The target is a cupin domain-containing protein from Paenibacillus taichungensis, possibly just one domain of it. The site spans several strands with neighbouring loops and helices, and includes both nonpolar and acidic side chains.

Target sequence: MKLFVNSVKYVDFHWHKEVEIVYVLQGSIIMYLDQKQYTLHEDDVIVVNSMSVHKIERTNQDNVLLTLQFGPELLNTNAFIFCNSALNNDGDKLRLTSIKQNLAQMVWEINKKTKGYRSYTIGRLQTL

Starting binder, an antibody Fv: VH: QVQLVQSGAEVKETGESLNISCKVSGNIDPLTKISWVRQMPGNGLEWMGRIRILFSLINYRPSFQGHVTISADKSTSTAYLQWRSLKASDTAMYYCARIENKREDEPPYGLILSIWGQGTMVTVSS VL: EIVMTQSPLTLPVTPGAPASISCRSSQSFLDSDGNTVVDWYLQKPGQSPQLLIYLISERFSGVPDRFSGSGSGTDFTLKISRVEAEDVGVYYCMQSGENFDFGQGTRLEIK

The two are predicted to dock like this:
Amino acid sequence: MKLFVNSVKYVDFHWHKEVEIVYVLQGSIIMYLDQKQYTLHEDDVIVVNSMSVHKIERTNQDNVLLTLQFGPELLNTNAFIFCNSALNNDGDKLRLTSIKQNLAQMVWEINKKTKGYRSYTIGRLQTL
Amino acid sequence: QVQLVQSGAEVKETGESLNISCKVSGNIDPLTKISWVRQMPGNGLEWMGRIRILFSLINYRPSFQGHVTISADKSTSTAYLQWRSLKASDTAMYYCARIENKREDEPPYGLILSIWGQGTMVTVSS
Amino acid sequence: EIVMTQSPLTLPVTPGAPASISCRSSQSFLDSDGNTVVDWYLQKPGQSPQLLIYLISERFSGVPDRFSGSGSGTDFTLKISRVEAEDVGVYYCMQSGENFDFGQGTRLEIK
């Protein structure tokens, strides 16, 4: 499991085994995922499923991203995407809110170097 | 409930340094963002800049960049506004305010100043 | 930088009468999705500012329904259907983007 802060100018289409969660700390990005284009603004979050082909570009603004990557074996489900602009029902909104809250808590625990919080966050994702 | 508690009023002389604070208390979101807003005597509100405390991600209004320093102490959830050398024109009320993202299901996306500190009056005499 | 221009700058109102405050942006500010966001704040005498209206027309928690916002493009309006004594203060429009750009303020006064 990797949790890191980064900035993106351009990352061409690629895929990987890891599930990827991207939270926008500052600015905005454009993500192309599953034949759709998503514009993510400050405080937006998106989940990229394992082996999903995706591309990321900056907008006219610089960005700062919080990125979490982890193995798909840690999830109890194998095919869901959360993105603000793709939400169509109350269940999706609640899951997105839960992801944001868990990411915030993970950042807090890592900043304090508390052991075990990454397992807590992944456990929350598995119950979705 | 979140509250913003600012440091007390300051009376200073031109050329002195100053550090004023804004402490976030209550149910603290680790991703908290704080703006600083100036109100010169008899004038309106001027946004000065912002900080995301945990990451020290700072943005200045260009006219304030280089003239003040915004910083934070993440262990105490406190934002700071600092002057290296005060000018008489720095006499003003200074507010901090929490930035919150109020979004609906679809655009427009907007950042609001949802909670305000009580203000810190800074008086600079020559 | 976006310049937000309010009109009028001073608004004397008889109690119970309606009031209307205009706000105009120097250009049509659009986010990357083509949307404009304007908020309204009230600063009562001796108090910190408080949010009244966000997203052009949404009332913030605890704000009376006599306050309403409207507008599009570069032109935005705050209306008070019946002014009360407690409404005295300075009203600011604000547009958020890379910066938070406040209007110069409209002082509402009771006649």
């Amino acid at each position: 499991m990797k949790l890191f802060v980064n900035s993106v100018k351009y990352v061409d289409f690629h895929w990987h085994k890891e599930v990827e969660i991207v939270y926008v700390l500052q600015g905005s990005i454009i993500m192309y995922l599953d034949q759709k284009q998503y514009t993510l603004h400050e405080d937006d979050v998106i989940v990229v499923n394992s082996m999903s082909v995706h591309k990321i570009e900056r907008t006219n603004q610089d960005n700062v991203l919080l990125t979490l990557q982890f193995g798909p074996e840690l999830l109890n489900t194998n095919a869901f995407i959360f993105c603000n602009s793709a939400l169509n029902n109350d269940g999706d909104k609640l899951r997105l809110t839960s992801i944001k809250q868990n990411l915030a808590q993970m950042v807090w625990e890592i900043n304090k170097k508390t052991k075990g919080y990454r397992s807590y966050t992944i456990g929350r994702l598995q119950t979705l | 409930q979140v509250q913003l508690v600012q440091s007390g009023a300051e009376v200073k002389e031109t050329g002195e340094s100053l550090n004023i604070s804004c402490k976030v208390s209550g149910n603290i979101d680790p991703l908290t963002k704080i703006s600083w807003v100036r109100q010169m005597p008899g004038n309106g509100l001027e946004w000065m800049g912002r900080i995301r405390i945990l990451f020290s991600l700072i943005n200045y209004r260009p006219s304030f960049q280089g003239h003040v320093t915004i910083s934070a102490d993440k262990s105490t959830s406190t934002a700071y506004l600092q002057w290296r050398s005060l000018k008489a024109s720095d006499t003003a009320m200074y507010y901090c305010a929490r930035i919150e993202n109020k979004r609906e299901d679809e655009p427009p996306y907007g950042l609001i100043l949802s909670i305000w500190g009580q203000g810190t009056m800074v008086t600079v005499s020559s | 930088e976006i310049v937000m221009t309010q009109s009028p700058l001073t608004l004397p109102v008889t109690p119970g009468a309606p009031a209307s405050i205009s706000c105009r942006s120097s250009q049509s500010f659009l986010d990357s999705d083509g949307n404009t966001v304007v908020d309204w704040y009230l600063q009562k005498p001796g108090q910190s500012p408080q949010l009244l209206i966000y997203l052009i027309s949404e009332r913030f928690s605890g704000v009376p329904d006599r306050f309403s916002g409207s507008g599009s493009g570069t032109d935005f309006t705050l209306k008070i259907s019946r002014v009360e004594a407690e409404d005295v203060g300075v009203y600011y429009c604000m547009q958020s983007g890379e910066n938070f750009d406040f209007g110069q303020g409209t002082r509402l006064e009771i006649k």

Numbering is sequential along each chain, not by an antibody scheme. All structures and binding outcomes here are computed rather than measured, and may be mistaken.

Problem 1. Heavy-chain Arg52 holds target Leu25, Glu42 and Asp43, while heavy-chain Leu57 covers target Leu25 and Val64. Sort heavy-chain Arg52Gly + Leu57Gly + Arg103Lys + Leu111Glu into one of three bins: stronger binder, weaker binder, or no change.

Solution. A much weaker binder is predicted, with no reliable placement on the target. The glycines may strip packing from target Leu25 and loosen their loop, though no edit is isolated. The starting design stays.

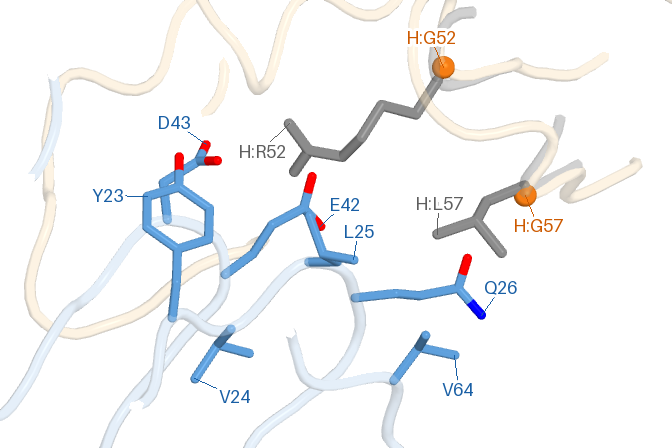
Heavy-chain Arg52Gly + Leu57Gly overlaid on the earlier pose, with old side chains gray, new ones orange, and target residues including Leu25 and Val64 blue. Throughout, dashed lines are the polar contacts of just the one model drawn; only those that persist from model to model count as bonds in the text.

Problem 2. Heavy-chain Arg52, Arg103 and Asp105 form salt bridges to the target, and heavy-chain Asn101 hydrogen-bonds to target Glu42's backbone. Characterise the binding outcome of heavy-chain Arg52Phe + Asn101Ser + Arg103Tyr + Asp105Pro.

Solution. Severely impaired binding is predicted, and no trustworthy complex emerges. Losing several charge pairs together may be responsible. The edits are dropped.

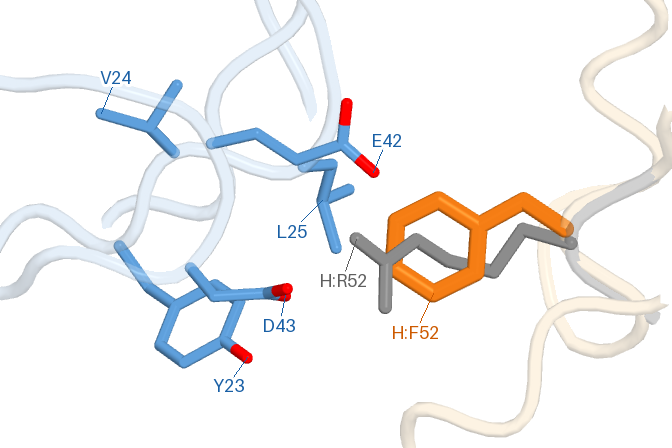
Heavy-chain Arg52Phe overlaid on the earlier pose, near target Leu25, Glu42 and Asp43.

Problem 3. Heavy-chain Asn101 bonds to target Glu42, heavy-chain Arg103 pairs with target Asp44, and light-chain Ser32 grazes target Thr39 and His41. Does heavy-chain Asn101Ser + Arg103Tyr with light-chain Ser32Val + Gly97Ala hurt binding?

Solution. No, it is predicted to help. Heavy-chain Ser101 keeps its predecessor's hydrogen bond and adds one to target Asp43. Heavy-chain Tyr103 lies against target Asp44 and hydrogen-bonds to it, while light-chain Val32 nestles against target Ser28, Thr59 and Gln61. Hydroxyls donating to the acids, together with broader packing, plausibly explain the gain. All four edits carry forward into the best design so far.

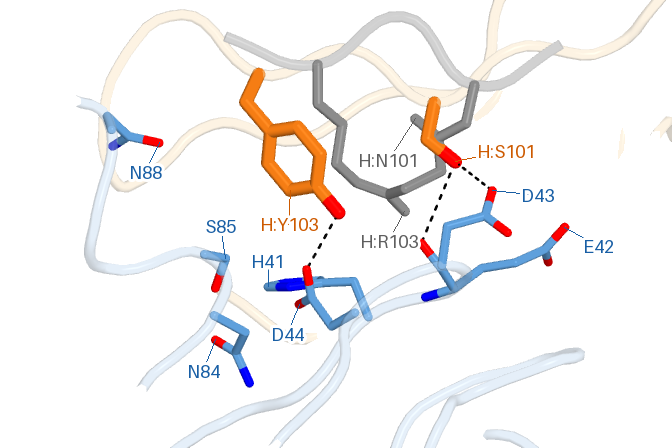
Heavy-chain Asn101Ser + Arg103Tyr beside target Glu42, Asp43 and Asp44.

Problem 4. Heavy-chain Arg52 pairs with target Glu42 and Asp43 and, like heavy-chain Leu57, covers target Leu25. Would heavy-chain Arg52Tyr + Leu57Ile, with light-chain Asp31Asn + Val38Leu at positions lacking steady contacts, strengthen the grip?

Solution. No, predicted binding stays roughly where it was. Both new heavy-chain residues still cover target Leu25, and the tyrosine hydrogen-bonds to target Tyr23, perhaps offsetting the lost salt bridges. Nothing carries forward.

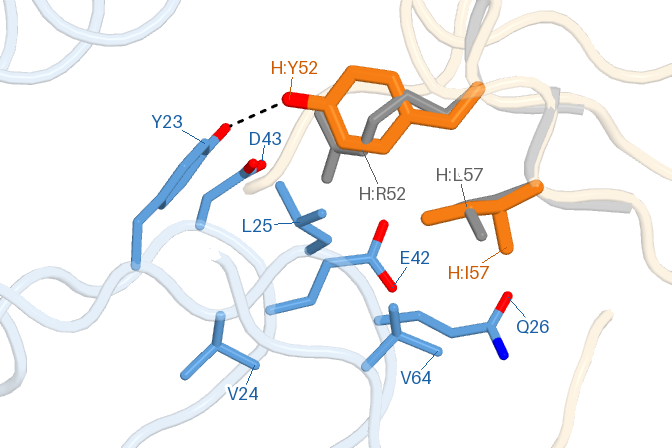
Heavy-chain Arg52Tyr + Leu57Ile with target Tyr23, Leu25 and Val64.

Problem 5. Heavy-chain Phe55 sits among target Val5, Leu25, Leu66 and Val107, while heavy-chain Arg50, Tyr103 and Tyr109 engage the acidic stretch, target Glu42 to Asp44. Sort heavy-chain Arg50Tyr + Phe55Tyr + Tyr103Val + Tyr109Ala: stronger binder, weaker binder, or no change?

Solution. A far weaker binder is predicted, without a dependable pose. A hydroxyl may suit that nonpolar patch poorly, and the other edits remove partners of the acids. The set is discarded.

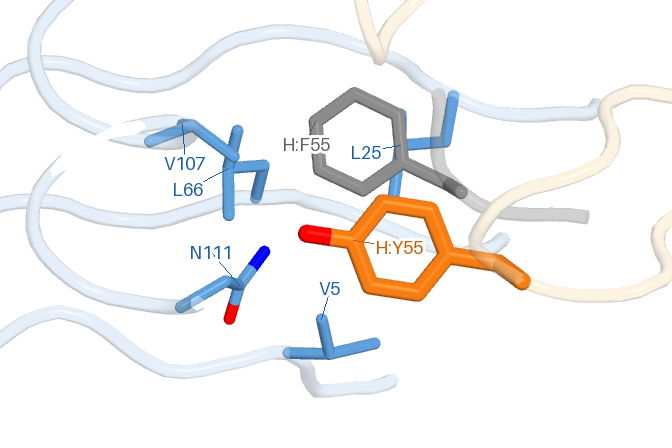
Heavy-chain Phe55Tyr with target Val5, Leu25, Leu66 and Val107.

Problem 6. Heavy-chain Arg52 and Leu57 rest on target Leu25, and heavy-chain Tyr103 bonds to target Asp44. Characterise the binding outcome of heavy-chain Arg52Ser + Leu57Lys + Tyr103Phe + Asp105Ala.

Solution. Modelled binding is greatly impaired. The serine only brushes target Leu25, the lysine touches only target Val64, and the phenylalanine, lacking a hydroxyl, lets go of target Asp44. Thinner packing and lost polar bonds probably combine. None of the edits is kept.

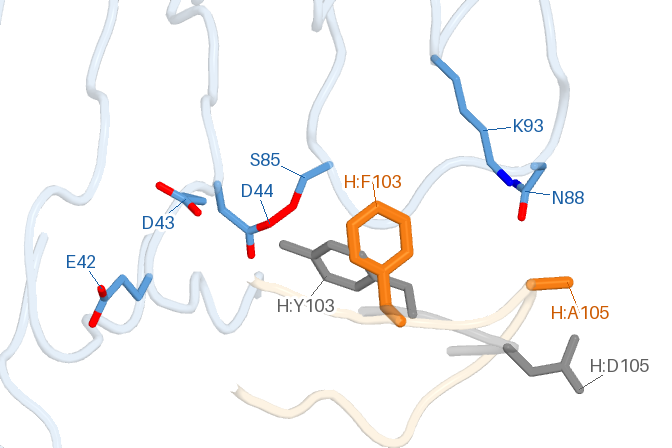
Heavy-chain Tyr103Phe + Asp105Ala near target Asp44, Ser85 and Asn88.

Problem 7. Heavy-chain Pro30 and Leu31 touch target Ala104, while heavy-chain Arg50 and Tyr109 engage target Glu42. Does heavy-chain Pro30Lys + Leu31Gly + Arg50Lys + Tyr109Arg hurt binding?

Solution. Yes, it hurts predicted binding badly. The glycine makes no lasting contact. Heavy-chain Arg109 gains a salt bridge to target Asp44, but heavy-chain Tyr103 loses its hydrogen bond there, suggesting that the new pair displaces an existing interaction. The best design so far stands.

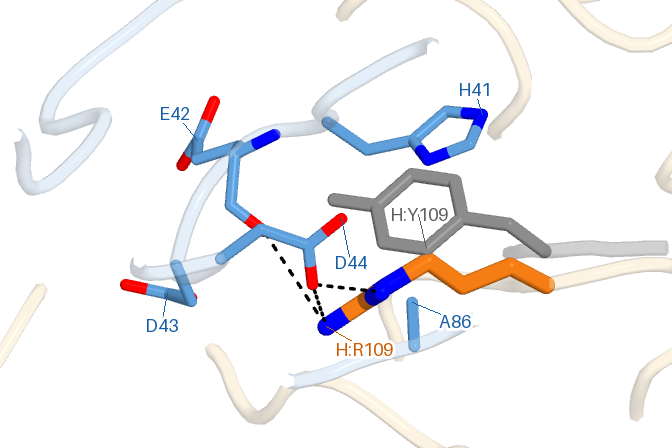
Heavy-chain Tyr109Arg beside target His41, Glu42 and Asp44.

Problem 8. Heavy-chain Phe55 occupies the nonpolar patch, and heavy-chain Arg50, Ser101 and Leu111 all contact target Glu42. Would heavy-chain Arg50His + Phe55Gln + Ser101Pro + Leu111Arg strengthen the grip?

Solution. No, the modelled grip weakens sharply and the binder shifts. The polar glutamine merely skims target Val107, and the proline, unable to donate hydrogen bonds, loses contact. These losses probably outweigh the new arginine's salt bridge to target Asp44. The edits are dropped.

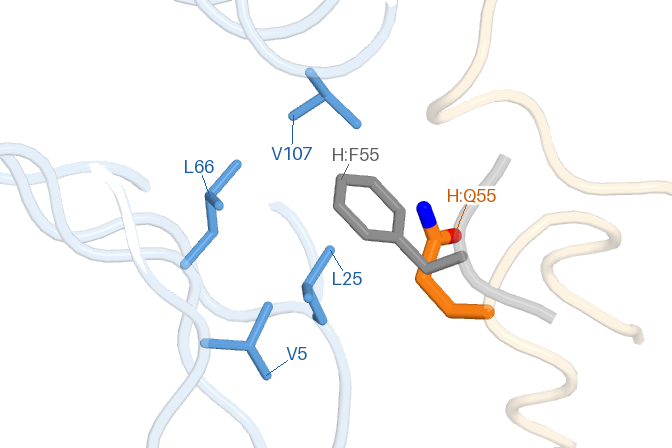
Heavy-chain Phe55Gln with target Val5, Leu25, Leu66 and Val107.

Problem 9. Heavy-chain Pro30 touches target Ala104, heavy-chain Lys33 pairs with target Glu42 and Asp43, and heavy-chain Tyr103 and Tyr109 line the acidic stretch. Sort heavy-chain Pro30Phe + Lys33Tyr + Tyr103Lys + Tyr109Leu: stronger binder, weaker binder, or no change?

Solution. A much weaker binder is expected, and its placement is uncertain. Replacing several partners of the acids at once is a plausible cause. Nothing is retained.

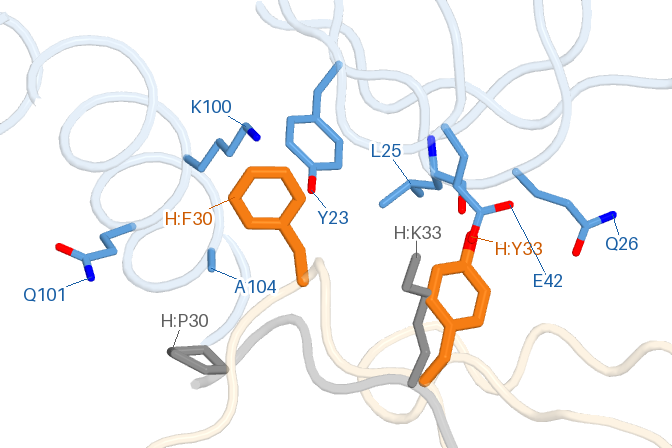
Heavy-chain Pro30Phe + Lys33Tyr overlaid on the earlier pose, near target Tyr23, Glu42 and Ala104.

Problem 10. Heavy-chain Lys33, Ser101 and Tyr109 converge on target Glu42, and light-chain Asp33 hydrogen-bonds to target His41. Characterise the binding outcome of heavy-chain Lys33Asn + Ser101Tyr + Tyr109Lys with light-chain Asp33Thr.

Solution. Predicted binding is heavily impaired. The asparagine offers a hydrogen bond in place of salt bridges, and the threonine leaves target His41. The new tyrosine reaches that histidine and the new lysine pairs with target Asp44, but these apparently cannot compensate. The set is discarded.

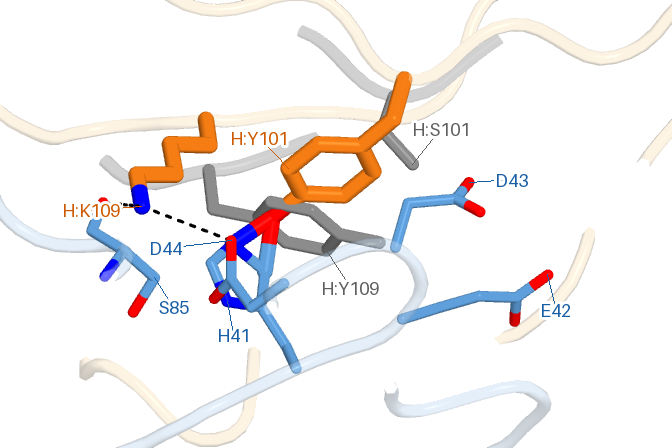
Heavy-chain Ser101Tyr + Tyr109Lys beside target His41, Asp43, Asp44 and Ser85.

Problem 11. Heavy-chain Leu31 and Leu54 meet target Ala104, heavy-chain Arg52 spans target Leu25, Glu42 and Asp43, and light-chain Val32 touches target Ser28, Thr59 and Gln61. Does heavy-chain Leu31Asp + Arg52Ile + Leu54Phe with light-chain Val32Asn hurt binding?

Solution. Yes, computed binding suffers greatly, and no credible pose remains to show why. The isoleucine may lack reach, or the polar asparagine may pack less well than valine. The best design so far stands.

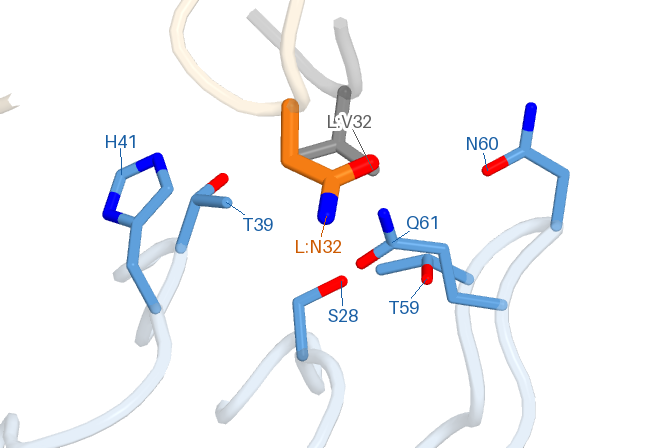
Light-chain Val32Asn overlaid on the earlier pose, near target Ser28, Thr59 and Gln61.

Problem 12. Heavy-chain Pro30 touches target Ala104, heavy-chain Leu31 meets target Tyr23, Lys100 and Ala104, and heavy-chain Asp105 grazes target Asn88. Would heavy-chain Pro30Leu + Leu31Asp + Asp105Pro with light-chain Phe29Ile strengthen the grip?

Solution. Yes, it strengthens predicted binding. Heavy-chain Leu30 spreads over the target helix at Ala104, Gln105 and Trp108, while heavy-chain Asp31 and Arg52 both hydrogen-bond to target Tyr23. The new proline and isoleucine make no steady contact, so the wider packing and added bonds are the likelier causes. All four edits carry forward.

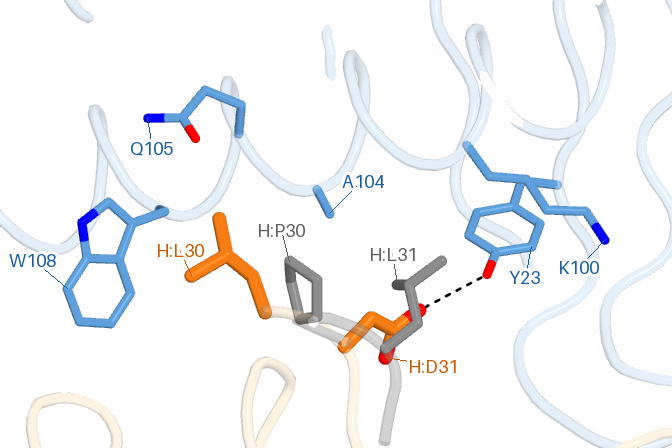
Heavy-chain Pro30Leu + Leu31Asp with target Tyr23, Ala104, Gln105 and Trp108.

Problem 13. Heavy-chain Leu54 lies on target Ala104, Val107 and Trp108, while heavy-chain Ser101, Tyr103 and Leu111 contact target Asp43, Asp44 and Glu42, respectively. Sort heavy-chain Leu54Phe + Ser101Asp + Tyr103Phe + Leu111Gly: stronger binder, weaker binder, or no change?

Solution. A weaker binder is predicted. Heavy-chain Phe54 keeps the same partners, but heavy-chain Phe103 and Gly111 lose theirs. The aspartate sits close to target Glu42 and Asp43, which probably repel it. None of the edits is kept.

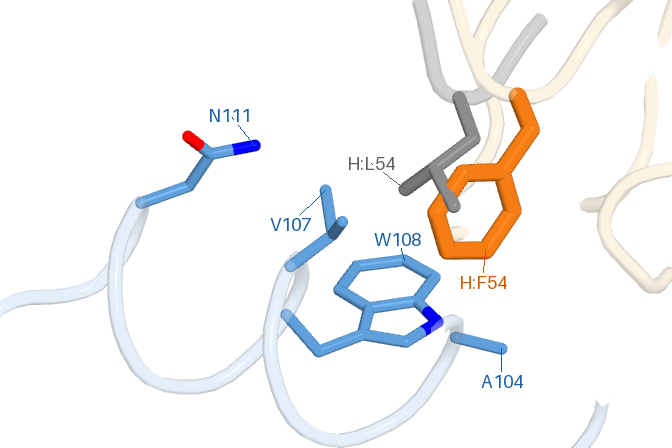
Heavy-chain Leu54Phe beside target Ala104, Val107 and Trp108.

Problem 14. Heavy-chain Asp31 and Arg52 bond to target Tyr23, the arginine also holding target Leu25, Glu42 and Asp43. Light-chain Asp33 bonds to target His41. Characterise the binding outcome of heavy-chain Asp31Leu + Arg52Phe with light-chain Asp33Thr + Ile56Val.

Solution. Predicted binding is essentially unchanged. The leucine meets target Tyr23, Lys100 and Ala104, the phenylalanine covers target Leu25, and the threonine keeps the histidine bond. Packing may make up for the lost polar interactions, so Arg52Phe alone is unlikely to explain trial 2. Nothing carries forward.

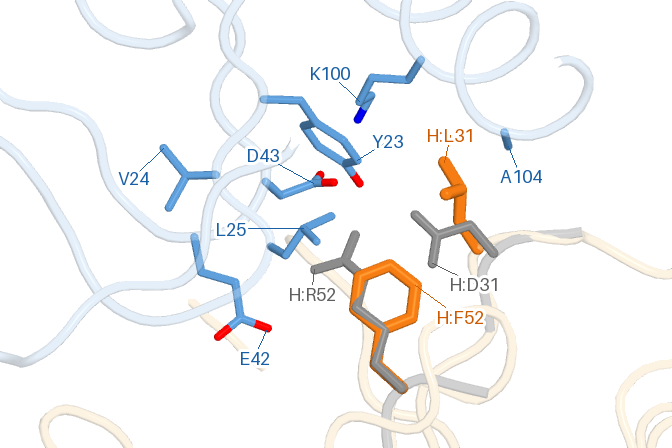
Heavy-chain Asp31Leu + Arg52Phe with target Tyr23, Leu25, Lys100 and Ala104.

The overall best design comes from trial 12 and includes the edits of trial 3. It is predicted to bind far better than the start, with a confidently modelled interface.

Final sequence: VH: QVQLVQSGAEVKETGESLNISCKVSGNIDLDTKISWVRQMPGNGLEWMGRIRILFSLINYRPSFQGHVTISADKSTSTAYLQWRSLKASDTAMYYCARIESKYEPEPPYGLILSIWGQGTMVTVSS VL: EIVMTQSPLTLPVTPGAPASISCRSSQSILDVDGNTVVDWYLQKPGQSPQLLIYLISERFSGVPDRFSGSGSGTDFTLKISRVEAEDVGVYYCMQSAENFDFGQGTRLEIK

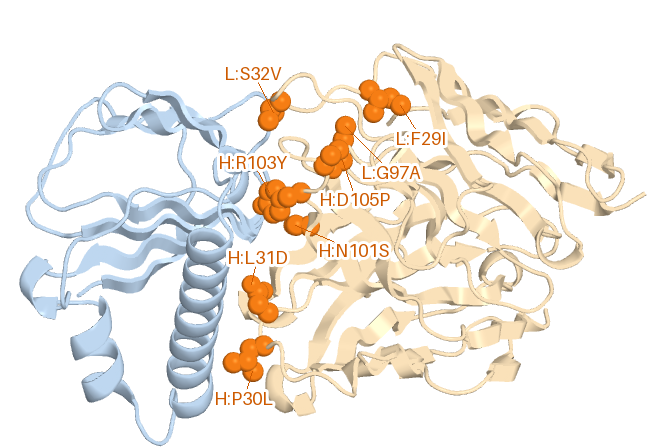
The final complex, with the target pale blue, the binder pale orange, and side chains that differ from the start as orange spheres.

Against this target, the predictions favor nonpolar side chains at heavy-chain 30, 54, 55 and 57, covering target Leu25, Val64, Leu66 and the helix from Ala104 to Trp108. Heavy-chain 52 appears to need a long or aromatic side chain over target Leu25, while heavy-chain 31 accepts aspartate or leucine beside target Tyr23.

Along target His41 to Asp44, they favor positive heavy-chain Lys33 and Arg50, hydroxyl-bearing heavy-chain Ser101, Tyr103 and Tyr109, and packing from heavy-chain Leu111. Light-chain Val32 extends the interface toward target Thr59 and Gln61.

They disfavor glycine at packing positions, polar groups at heavy-chain 55, negative charge beside target Glu42 and Asp43, and trading established contacts for a salt bridge to target Asp44. Every trial combines edits, so each of these preferences remains an inference.